User: What chemical problem does this site on an AraC-like DNA-binding protein from Pseudomonadota pose for a 92-residue minibinder?

Target: MSERSLKRLMVQETGLSFGRWRRQLHLVIALRELASGATVQRVSSDLGYESATAFIVMFKKALGTTPARYFAS

Starting binder: MDLLDELRKLFSEYPDPDNLQLLDYVIDFAEKNGYTDEEIFNAFYAYFKEAIRRAAPSLSDEEVRALAYSQGRLMHLLFKEKRKIRRAKEAQ

Structure prediction before any mutation:
């Protein structure tokens, strides 16, 4: 199923927000890349966020803390 | 309580779909009870089939399965990434 078809079906029939689905996909990518040593700046840019701050706000809302704290030992 | 029942409980208790912190409770439950990744994915898939049928009763079985598979796979990927990070920290 194409991304466009999935997006339309989600919104029209289930009430699932495409924005929420996209944020969850962004989180999968972000967790993998940050765990592998990518910078917040690079991940934010690669995912198309306007700023690192916008990405951090999204990440914190979803995961309860900032990327820096999430990966701190 | 089996894993599907635990998912029903957790998604009911934590209804904000943007809050994925509930996945930490799923990780704890699955590790305590020794579920395999196949069983964990199947539980997410089964849960989302139920949820989508309730939310969109007009969808065909094929459409429900496709959406549930997509959503279940995404949730299971998030589960695995969080678990991997937690395990790496525990090994420190």
């Amino acid at each position: 199923m194409s991304e466009r078809s999935l997006k339309r079906l989600m919104v029209q029939e289930t009430g699932l927000s495409f924005g929420r689905w996209r944020r969850q996909l962004h989180l999968v990518i972000a967790l993998r890349e940050l765990a592998s040593g990518a910078t917040v700046q690079r991940v934010s840019s690669d995912l198309g966020y306007e700023s690192a701050t916008a990405f951090i706000v999204m990440f914190k809302k979803a995961l309860g803390t900032t990327p820096a704290r999430y990966f701190a030992s | 309580m089996d894993l599907l029942d635990e998912l029903r409980k957790l998604f009911s208790e934590y209804p904000d779909p943007d809050n994925l912190q509930l996945l930490d409770y799923v990780i704890d439950f699955a590790e305590k009870n020794g579920y395999t990744d196949e069983e964990i994915f199947n539980a997410f898939y089964a849960y989302f089939k139920e949820a989508i049928r309730r939310a969109a009763p007009s969808l065909s079985d094929e459409e429900v399965r496709a959406l549930a598979y997509s959503q279940g796979r995404l949730m299971h990927l998030l589960f695995k990434e969080k678990r991997k990070i937690r395990r790496a920290k525990e090994a420190q």

Advisor: The largely helical site mixes nonpolar side chains with arginines and lysines, so a binder must cover greasy surface while accommodating positive charge. All structures and binding outcomes here are computed predictions, not measurements. Each design is compared with the parent sequence, meaning the best so far.

User: Binder L77 touches target V28. Assess whether L77D damages binding.

Advisor: It doesn't; predicted binding is stable, and the parent sequence stays. Aspartate still touches target V28, suggesting this contact doesn't require leucine.

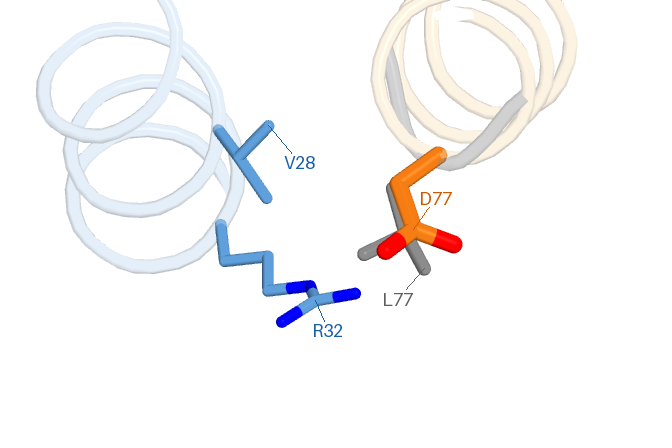
L77D near target V28 and R32, with the old side chain gray, the new one orange and target residues blue. These views use one predicted model apiece and draw its polar contacts as dashes; some don't hold up in repeat predictions, and the text doesn't count them.

User: Binder loop residue S58 hydrogen-bonds to target E13. Weaker or stronger with S58Y?

Advisor: Neither, as modelled, so serine stays. Tyrosine lies against target E13 and hydrogen-bonds to its backbone, apparently an even trade.

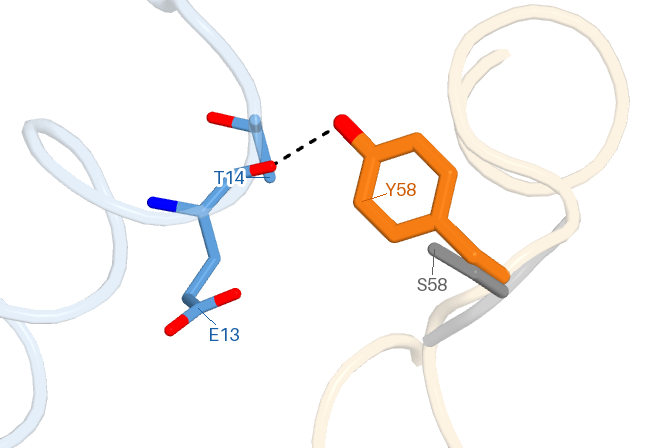
S58Y near target E13 and T14, with the old binder laid onto the new pose.

User: Give a verdict on S58E, replacing that same partner of target E13: tighter, looser or the same?

Advisor: Tighter, by prediction, and S58E joins the parent sequence. The glutamate sits near target E13, where like charges should repel, so the contacts don't explain the gain.

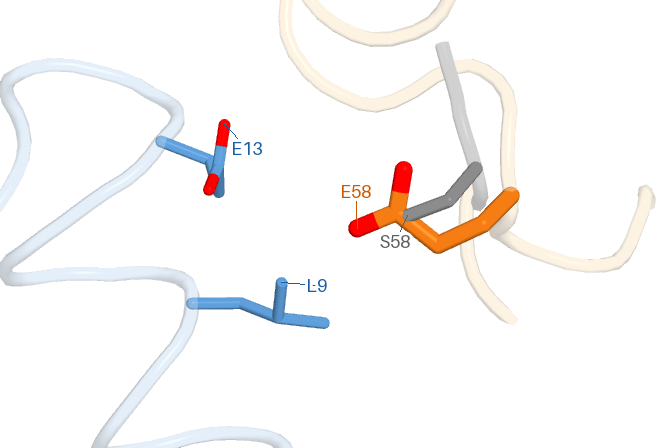
S58E near target L9 and E13.

User: Binder K89, in helix 4, touches target F71 and hydrogen-bonds to the backbone of target Y70. Is K89V predicted to bind more strongly?

Advisor: No, it appears to bind far more weakly, with no reliable placement on the target. Valine's side chain cannot donate that hydrogen bond, which may be why.

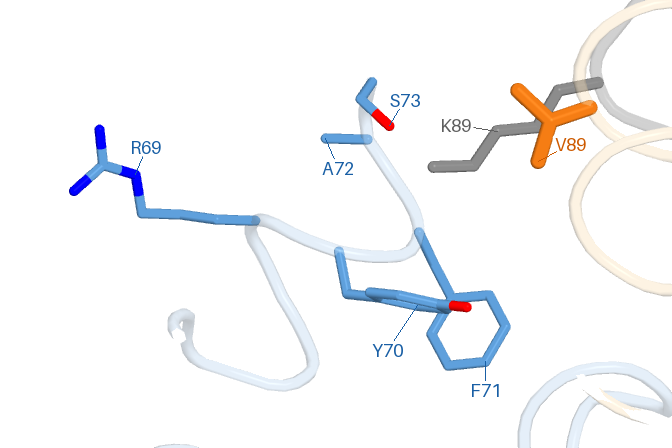
K89V near target Y70, F71 and A72.

User: Binder loop residue D18 forms salt bridges with target R20 and R23 and touches target K61. Would D18N likely compromise the hold?

Advisor: Yes, the predicted hold is far worse, and the binding arrangement becomes uncertain. Asparagine is similar in size but neutral, so the negative charge probably matters.

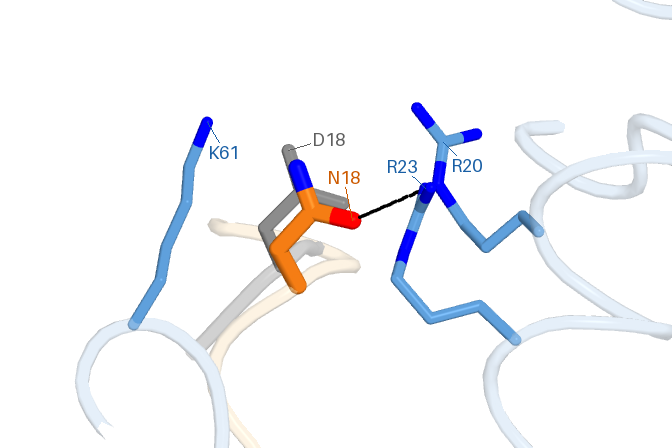
D18N near target R20, R23 and K61.

User: Binder E81, in helix 4, meets target L31 and forms a salt bridge with target R32. Assess whether E81W damages binding.

Advisor: It does; predicted binding suffers greatly, and no convincing complex emerges. Tryptophan removes the charge and adds bulk, and either could contribute.

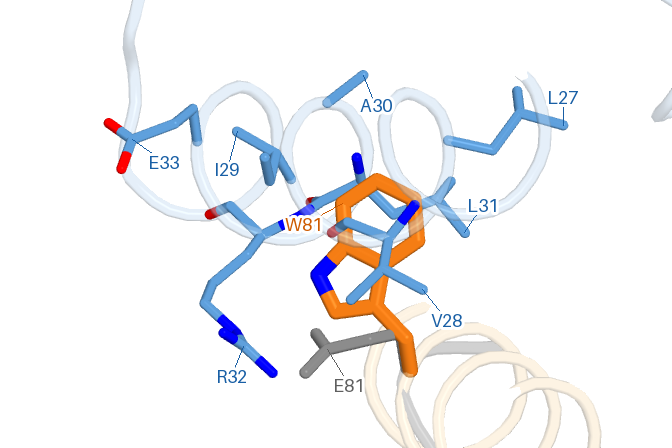
E81W laid onto the earlier design's pose, near target V28, L31 and R32.

User: Binder L78, in helix 4, nestles against target Q24, L27 and V28. Weaker or stronger with L78M?

Advisor: Far weaker, as computed, with no trustworthy geometry to inspect. Methionine is also nonpolar, so leucine's branched shape may be what suits this patch.

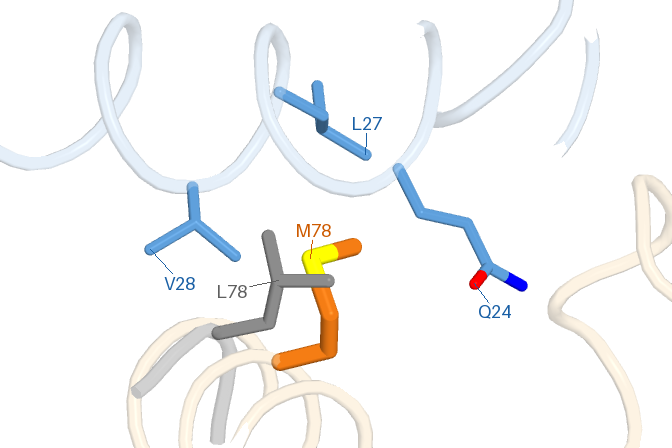
L78M near target Q24, L27 and V28.

User: Binder L20, in helix 2, shares a backbone-to-backbone hydrogen bond with target A62. Your verdict on L20Y: tighter, looser or the same?

Advisor: About the same, by prediction, so leucine stays. Tyrosine keeps that bond, touches target Q24, L27 and A62, and hydrogen-bonds to Q24. However, binder L74 and L78 lose contact with that glutamine, perhaps cancelling the benefit.

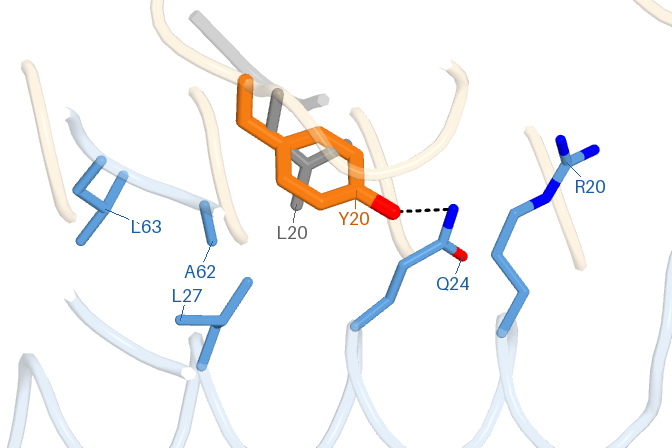
L20Y near target Q24, L27 and A62.

User: Binder E63, in helix 4, has no persistent target contact in the parent sequence. Is E63H predicted to bind more strongly?

Advisor: No, it appears to bind far more weakly, and its placement is unresolved. The contacts don't explain this loss.

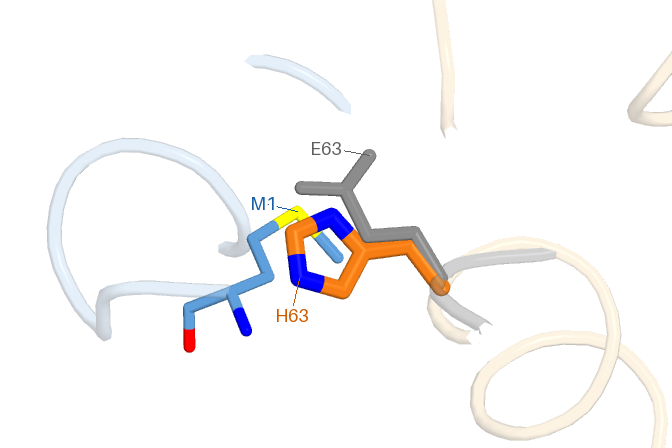
E63H laid onto the earlier design's pose, with target M1.

User: Would K89R likely compromise the hold, given the lysine's contacts with target Y70 and F71?

Advisor: Yes, a severe loss is expected, with no dependable complex. Arginine keeps the positive charge, so charge alone seems insufficient; its broad, flat tip may fit poorly where lysine meets the target backbone.

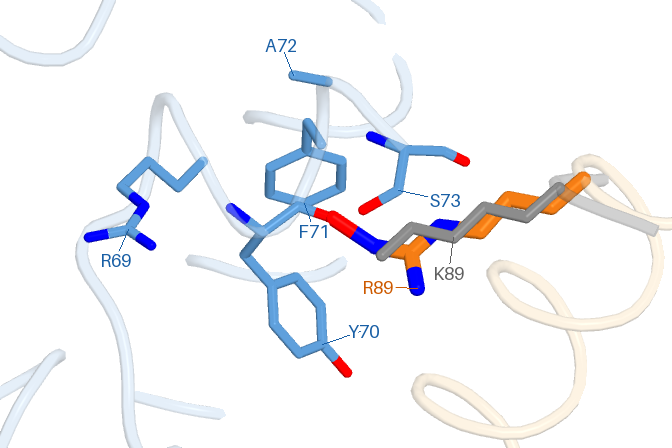
K89R near target Y70, F71 and A72.

User: Binder loop residue P17 rests against target R20. Assess whether P17D damages binding.

Advisor: It does; modelled binding suffers badly, leaving the interface undefined. Although aspartate could in principle pair with arginine, proline's rigidity may be needed to position binder D18 for its salt bridges.

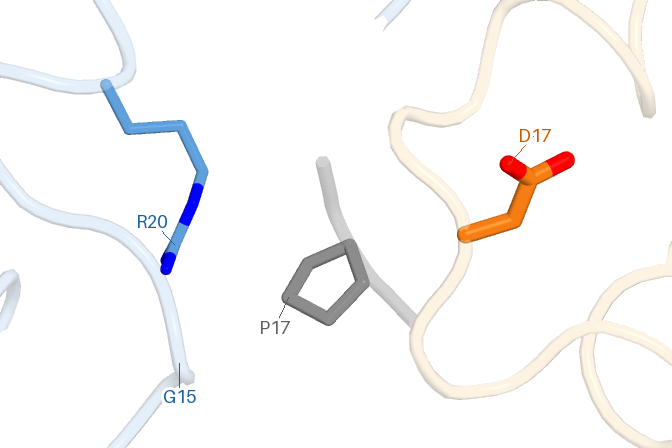
P17D laid onto the earlier design's pose, near target G15 and R20.

User: Binder K82, in helix 4, touches target L63 and hydrogen-bonds to target Y70. Weaker or stronger with K82I?

Advisor: Far stronger, by prediction, so K82I joins S58E in the parent sequence. Isoleucine loses the hydrogen bond and only grazes target L31, L63 and Y70. The gain may come from removing a charge from largely nonpolar surroundings, where lysine pays to shed its water.

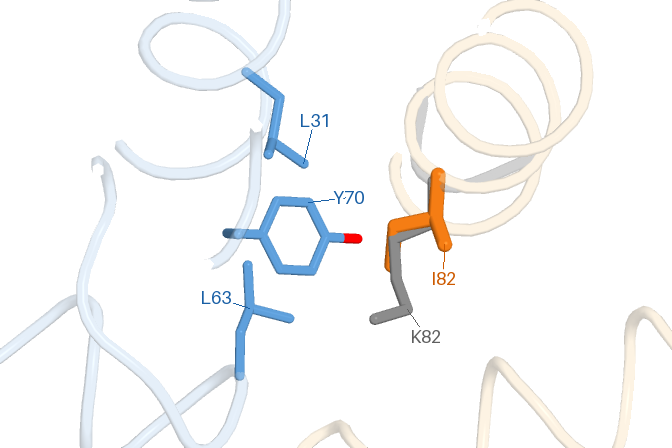
K82I near target L31, L63 and Y70.

User: Binder K89 still meets target F71 and the Y70 backbone. Give a verdict on K89L: tighter, looser or the same?

Advisor: Much looser, as computed, without a credible bound arrangement. Together with valine and arginine, leucine suggests that this position needs both lysine's slender reach and its terminal amine.

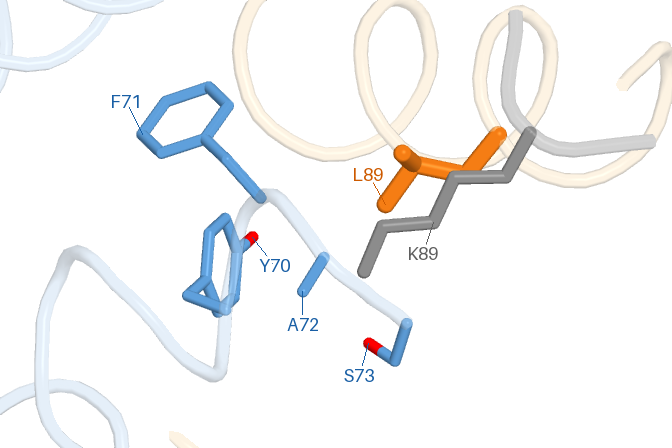
K89L near target Y70, F71 and A72.

User: Binder E81 still touches target L31 and pairs with target R32. Is E81Y predicted to bind more strongly?

Advisor: No, it appears to bind more weakly. Tyrosine contacts target V28, L31 and R32, but the salt bridge is gone. As with tryptophan, aromatic surface seems a poor substitute for the charge.

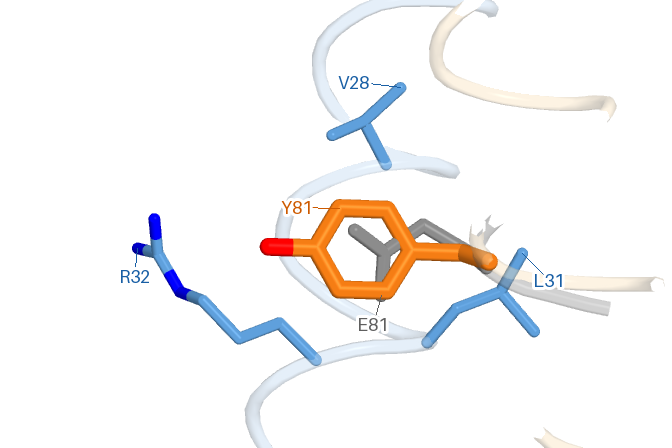
E81Y near target V28, L31 and R32.

User: Binder I85, in helix 4, sits against target L31, Y70 and F71. Would I85M likely compromise the hold?

Advisor: Yes, the predicted hold weakens sharply, and the design cannot be placed reliably. As at binder position 78, flexible methionine may fit less well than a branched side chain.

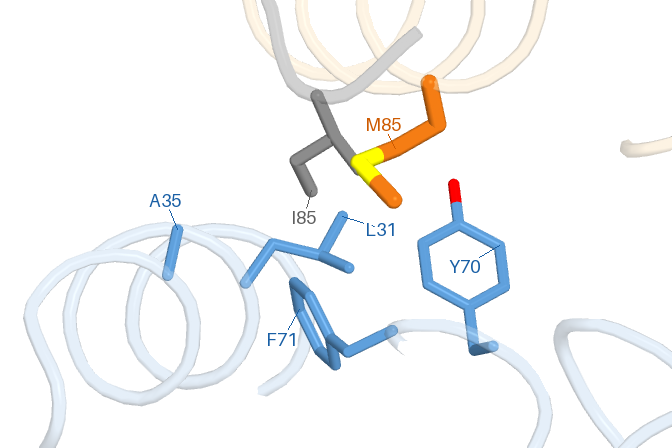
I85M near target L31, Y70 and F71.

User: Binder L67, in helix 4, touches target L6. Assess whether L67K damages binding.

Advisor: It doesn't; predicted binding improves, and the replacement is kept. Lysine lies against target L16, while elsewhere binder D16 gains a salt bridge with target K61. A small shift in how the binder sits could account for both, though which contact helps is unclear.

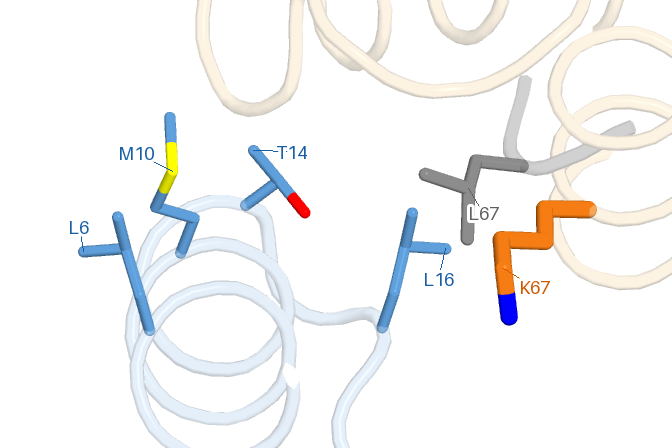
L67K near target L6, M10 and L16.

User: Which design is best overall?

Advisor: S58E+L67K+K82I, predicted to bind far better than the starting binder.

Its sequence: MDLLDELRKLFSEYPDPDNLQLLDYVIDFAEKNGYTDEEIFNAFYAYFKEAIRRAAPELSDEEVRAKAYSQGRLMHLLFKEIRKIRRAKEAQ

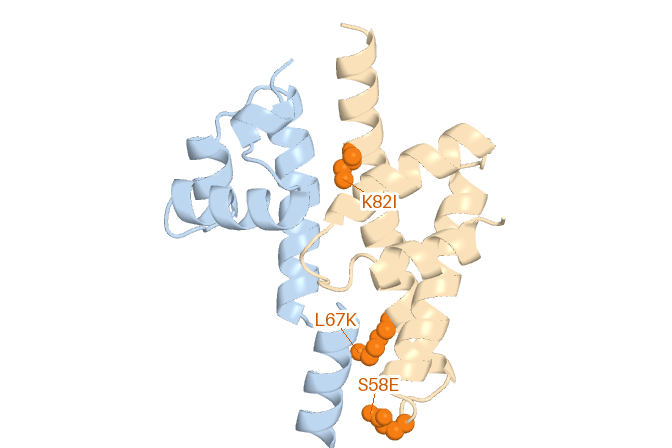
The whole final complex, with the target pale blue, the binder pale orange and the side chains of S58E+L67K+K82I as orange spheres.

User: What does this target want from a binder?

Advisor: The predictions favor a nonpolar helix face supported by specific polar contacts. On the binder, that means branched L78 against target L27 and V28, branched I85 against target L31, Y70 and F71, acidic D18 and E81 facing target R23 and R32 respectively, proline at 17, and lysine at 89 reaching the target Y70 backbone. Binder Q71 and L74 also meet target Q24, but neither is tested by replacement.

They also favor isoleucine over lysine at binder position 82, lysine at 67, and glutamate at 58 and 63, though contacts explain neither glutamate. Binder positions 20 and 77 tolerate the one replacement tried at each. The predictions argue against neutralizing binder D18 or E81, exchanging P17 for aspartate, putting methionine at 78 or 85, or replacing K89, even with arginine.